User: Which surface does this minibinder cover? Its target is DprA-like DNA processing chain A from Microbacteriaceae, possibly a single domain of it.

Target: MSVRVLITGSREIKQRSTVAAAITQTWVDFGRQPLTVIHGNARGADKLAGQVARDNRGRATEEIHPAIWQPEGPNGPTDKLAGFTRNQKMVDLGADICLAFLKEGERNSGTRDCIRRAMKAGINVFETWEAADHVVVARNGATR

Starting binder: MSRKSNGEILAFLIRFKLDGKVVEFYIYYDPEKKEYVLPYEYSEEELEKAIEILERLLRRAKRYLPKSMVGELREAIRFLKRVLRRVRR

Modelled complex:
């Protein structure tokens, strides 16, 4: 039985170590059980999470849900809401935990939207903040 | 997430460079004692940097952080400042 880990995060997350730190700690927190890393394959946090999963195939697999930007084909109109629709789909499929990756100094609007959806669905969200010279991995609710 | 009844829970992991080396600064919480715990004796410089980083996060992200996380950051900062005072003696 694998632990379902929903990834959401800024396209401006640059450091693989940022994402690896949070995923590794989640693996430890869940008793070193296998993980399913769920992401949208967007650049930044999603792509990095995929790389982490692939480099750890003995204990991690991927579940990928790309946004469908052109639902009528490559010559059709762009669905500007595809990212939000994809995020809601991933939340509706369920996860044991959501890891959110936020970039210091950025608006993080898409990531915050996914966080709101996850929280509304009762999925705990842990935030990891990336700055140029440091990372903070927070385990929200540790003191409760 | 499974925890022992007397187990410590990771509250924060802060990763940064100090003098060219990567420092992984762990802050645990003991839910039975309702106290933060450090697993290592960190240097004065490591404590100072960890405090600076958490204060920056609180200052720059407070509007967007869950209310419970704001409280946790404040208490963790206060705890680290108490530890720093003891190290400086």

Advisor: It covers an exposed strand, target H134 to R139, along with nearby loops and target W129. The binder's first strand pairs with that edge through backbone hydrogen bonds from A11, L13 and R15, while its first helix rests against target W129, H134 and V136. All structures and binding effects here are predicted by computation, and none is measured.

User: Starting from that binder, what do the swaps L10->M, L13->G and R15->F do?

Advisor: Predicted binding hardly changes, so the start remains the running best. In the first strand, M10 trades target Q25 and R139 for F126, G13 stops packing against target V137, and F15 exchanges a hydrogen bond to target S17 for contact with target V135 and V137. The backbone bonds at 13 and 15 survive, which may explain the tolerance.

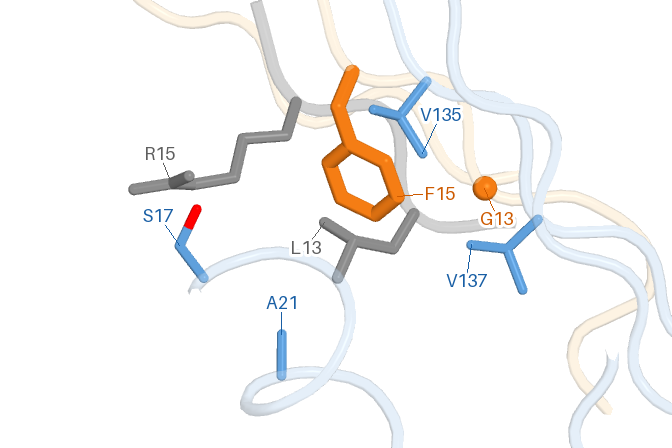
R15->F and L13->G near target S17, V135 and V137, with old side chains gray, new ones orange and target residues blue. Dashes in these pictures mark polar contacts in a single prediction; only those that persist from model to model count as bonds in the text.

User: What about R15->Y with I53->N?

Advisor: This variant is far inferior by the score. It has no reliable pose to compare with R15's strand pairing or I53's contact with target H134. Since position 15 has just tolerated a ring, the polar asparagine in the first helix is the likelier cause, though neither swap is isolated.

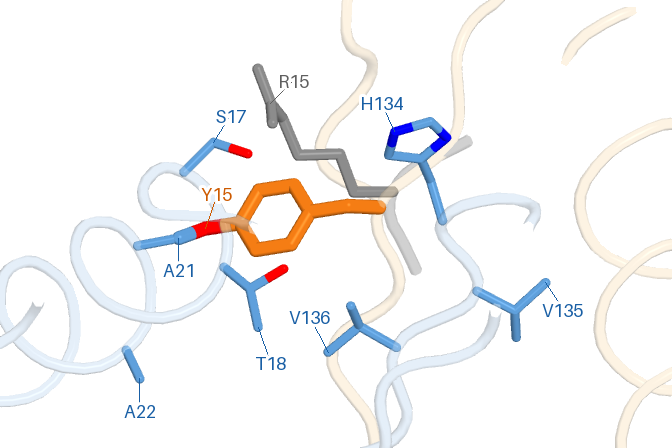
R15->Y beside target S17, H134 and V135.

User: And R56->H with R60->K?

Advisor: The score is level, and neither swap is kept. In the first helix, R56's salt bridges to target E104 and D133 give way to a histidine that hydrogen-bonds and packs with target E104, perhaps compensating. Position 60 only grazes that glutamate either way.

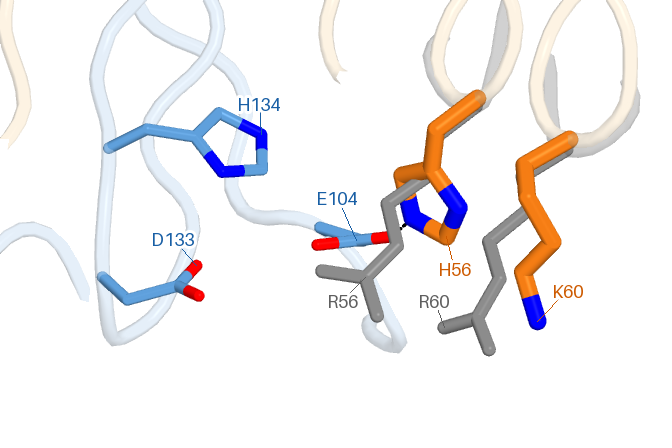
R56->H and R60->K near target E104, D133 and H134.

User: How does L13->T with F16->E fare?

Advisor: It is predicted to diminish binding sharply, and the binder cannot be placed with confidence. Originally, these strand residues lie against target V137 and H134, respectively. Making both polar plausibly strips hydrophobic cover from the paired strands.

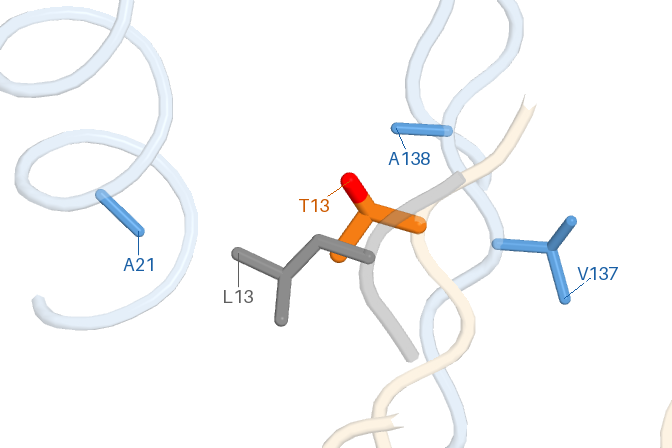
L13->T beside target A21, V137 and A138.

User: What happens with S2->W, Y29->W and A61->S?

Advisor: Together they are predicted to boost binding, and this variant becomes the running best. S2, in the opening loop, scarcely reaches target D29, whereas W2 spreads over target A22, Q25, D29, F126 and V137 and hydrogen-bonds to target T26 and D29. On the second strand, W29 adds target A142 to its contact with T143. In the first helix, S61 trades packing against target W129 for a hydrogen bond to the backbone of target G105. The surface newly covered by W2 is an appealing explanation, but the swaps share the credit.

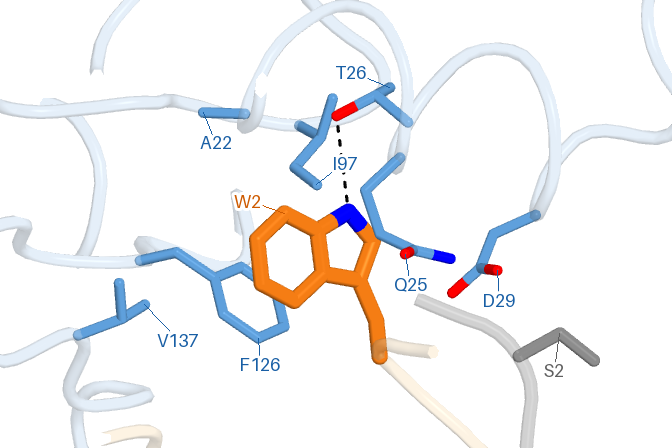
S2->W among target Q25, T26, D29 and F126, with the old binder overlaid on the new pose.

User: And R3->K with M69->E?

Advisor: This pair is superior by the score and joins the running best. Loop residue R3 sits near the similarly charged target R139, while K3 just brushes target D29. In the second helix, M69's packing against target A138 and N140 is replaced by a salt bridge from E69 to target R112, despite the acidic target E127 nearby. Better charge matching at either site could be responsible.

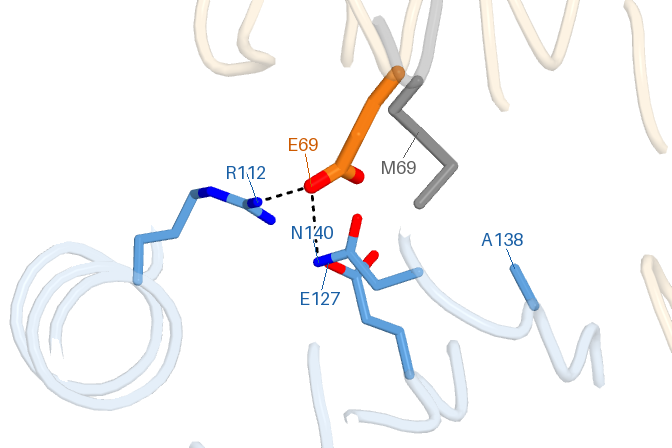
M69->E near target R112, E127, A138 and N140.

User: What comes of A11->P with F16->H?

Advisor: The variant is predicted to diminish binding and is dropped. P11 retains a backbone bond to target R139, and H16 meets target H134 more fully than F16 now does, so these contacts do not explain the decline. Proline lacks an amide hydrogen and may strain the strand; binder W29 also loses target A142.

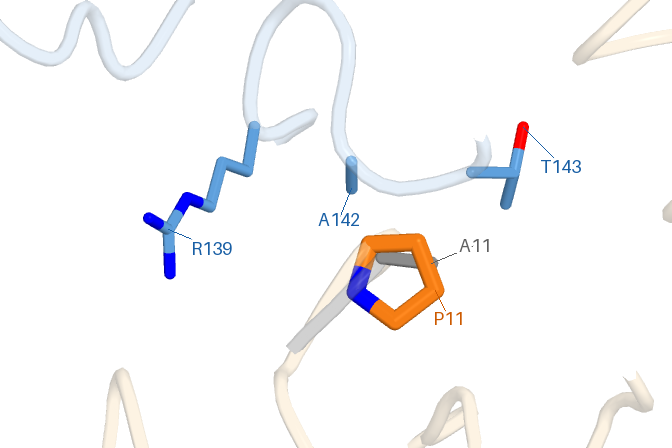
A11->P beside target R139, A142 and T143.

User: How about M1->P, L57->K and E69->D?

Advisor: By the score, that is far inferior to the running best. Helix residue L57 nestles against target E104, W129 and V136. Lysine keeps the latter two and forms a salt bridge with target E127, but probably pays for bringing charge into a hydrophobic patch. The shorter D69 touches target N140 and loses the bridge to target R112. P1 gives up faint contacts, and neighboring W2 loses target D29 and V137.

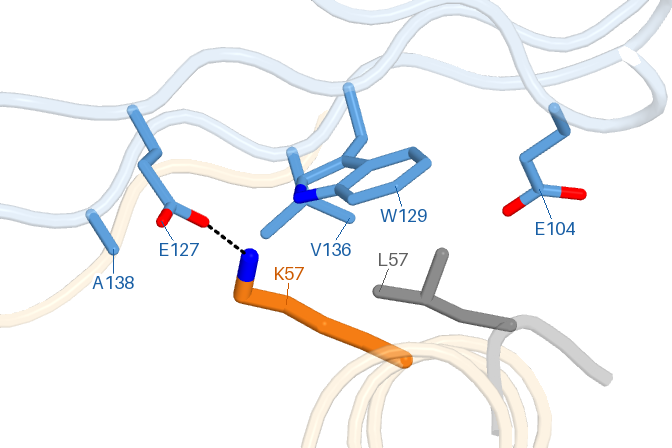
L57->K among target E104, E127, W129 and V136.

User: What do L65->M and E72->D give?

Advisor: They are predicted to boost binding, and both carry forward in the running best. Loop residue 65 lies against target W129 before and after, while the shorter acid in the second helix loses E72's hydrogen bond to target T143. Flexible methionine may fit the ring better, but the contacts leave the gain unexplained.

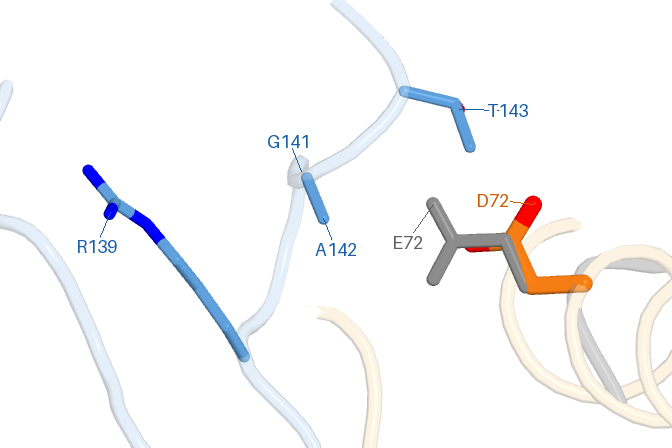
E72->D near target R139, G141, A142 and T143.

User: And R60->L with E69->Y?

Advisor: This variant is inferior by the score. L60 still touches target E104 but cannot form arginine's salt bridge. Y69 settles against target W129 and A138, giving up the bridge to target R112 and a hydrogen bond to target N140. Packing seems a poor substitute for one or both charge pairs.

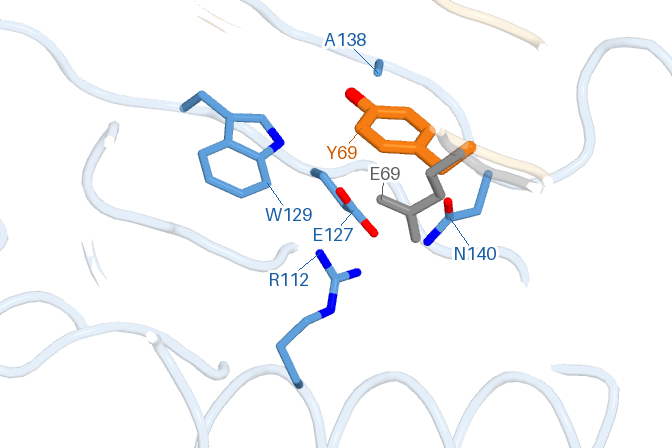
E69->Y among target R112, W129, A138 and N140.

User: What about F16->Y with R60->Q?

Advisor: Predicted binding holds steady, and the running best stands. Either ring at 16 only skims target D133 and H134. Q60 stays against target E104 without a salt bridge, suggesting that this bridge is dispensable and that the previous decline owes more to Y69 or to leucine's nonpolar character.

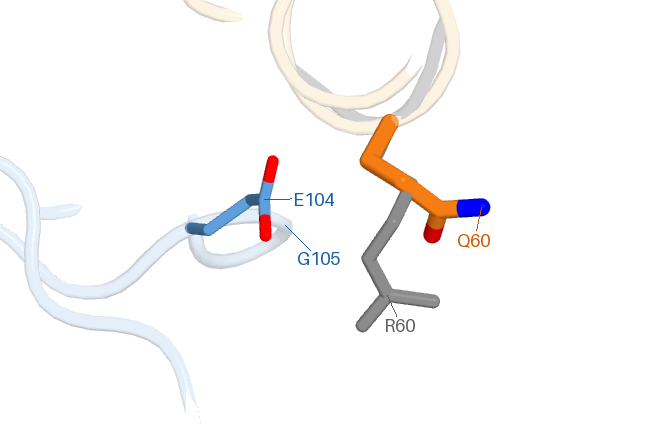
R60->Q beside target E104 and G105.

User: How does I14->S with M65->Q turn out?

Advisor: It is predicted to diminish binding greatly, with no dependable pose. In the running best, M65 covers target W129, which a polar amide may suit less well. Strand residue I14 hardly meets target V135 and V136, so serine could instead be disturbing the binder's own fold.

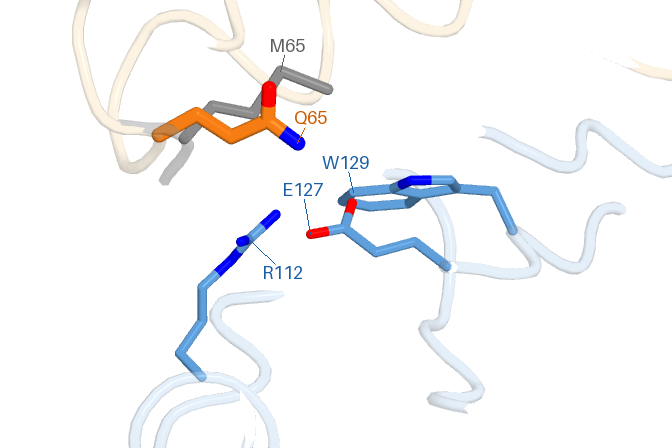
M65->Q near target R112, E127 and W129, with the variant overlaid on the earlier design's pose.

User: And L10->F with W29->Y?

Advisor: The score is essentially unchanged, so neither is adopted. F10 turns leucine's glancing contacts into packing against target F126, V137 and R139. Y29 keeps target T143 but loses A142, and binder W2 loses its backbone bond to target D29. The gains and losses may cancel, or each may matter little.

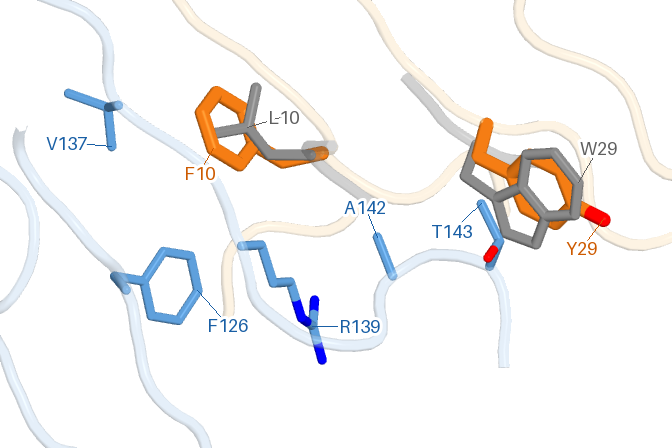
L10->F and W29->Y near target F126, V137, R139, A142 and T143.

User: What follows from L13->F with L54->E?

Advisor: The result is inferior by the score. L54 in the first helix rests on target V136, whereas glutamate, a poor partner for valine, finds no lasting contact. The binder shifts: F13 pairs with target A138 instead of V137, and A11 loses its backbone bond to target R139. Either the added bulk or the charge could be pushing the strands out of register.

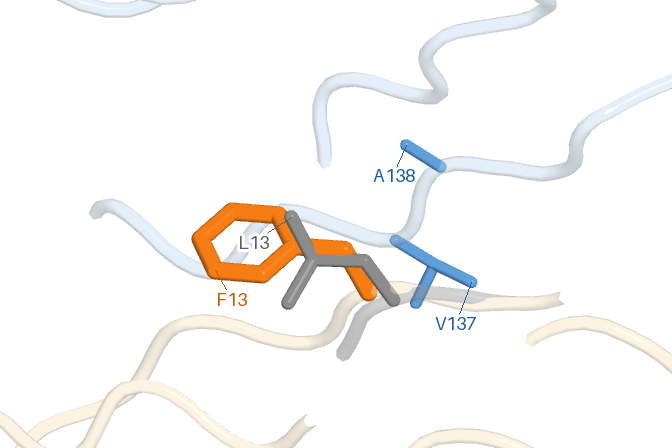
L13->F beside target V137 and A138.

User: What about L10->F with Y64->R?

Advisor: This combination is predicted to diminish binding severely. Y64, in the first helix, lies along target G105, E106 and R107. Arginine keeps only R107 of that target loop, bringing like charges together, although it gains a backbone bond to target R112. F10 touches target V137 and is tolerated in the earlier variant, so suspicion falls mainly on R64.

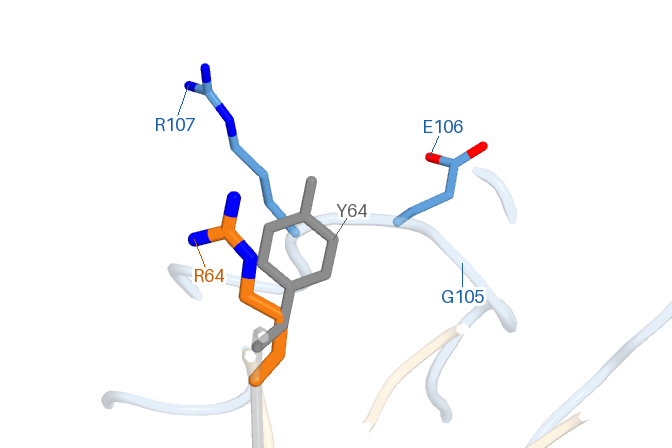
Y64->R beside target G105, E106 and R107.

User: And Y36->F with I53->V?

Advisor: It roughly ties the running best by the score and is not kept. F36, on the third strand, still meets target T143, and V53 still meets target H134. Apparently neither tyrosine's hydroxyl nor isoleucine's extra carbon is essential.

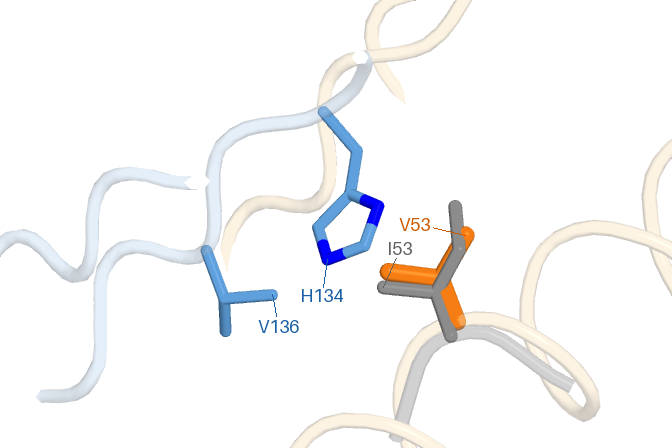
I53->V beside target H134 and V136.

User: What do K3->Y, R15->E and F16->M do?

Advisor: They make the binder far inferior by the score. Its pose shifts, with Y3 leaving target D29 to hydrogen-bond with target N140. E15 loses the backbone bond to target V135, M16 has no stable partner, and binder W2 lets go of target D29. Fraying of the strand pairing is a plausible cause, though no single swap can be blamed.

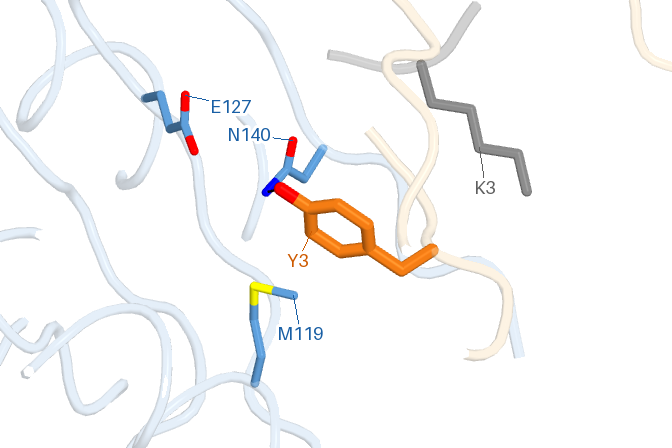
K3->Y near target M119, E127 and N140, with the old binder overlaid on the new pose.

User: Which design is best overall?

Advisor: The variant carrying S2->W, R3->K, Y29->W, A61->S, L65->M, M69->E and E72->D. It is far superior to the start by the score, and its interface is confidently predicted.

Final binder: MWKKSNGEILAFLIRFKLDGKVVEFYIYWDPEKKEYVLPYEYSEEELEKAIEILERLLRRSKRYMPKSEVGDLREAIRFLKRVLRRVRR

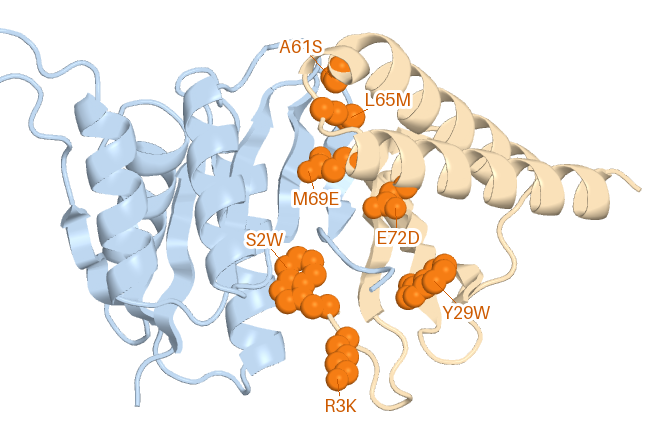
The final complex, with the target pale blue, the binder pale orange and side chains that differ from the start as orange spheres.

User: So what does this target want from a binder?

Advisor: The predictions favor a strand held in register, with binder positions 11, 13 and 15 bonded to the backbone of target R139, V137 and V135. Beside it, they favor nonpolar side chains at binder 53, 54, 57 and 65, covering target H134, V136 and W129.

Around that core, the preferred design has tryptophan at 2 against target Q25, D29 and F126, tyrosine at 64 along target G105 to R107, and rings at 29 and 36 over target T143. Serine at 61 bonds to target G105, and glutamate at 69 reaches target R112. Binder 56 and 60, facing target E104, accept other polar residues.

The predictions disfavor variants with polar or charged residues in the hydrophobic patch, proline at 11, glutamate at 15 or 16, or arginine at 64 beside target R107. Because the swaps come in groups, each of these preferences remains an inference.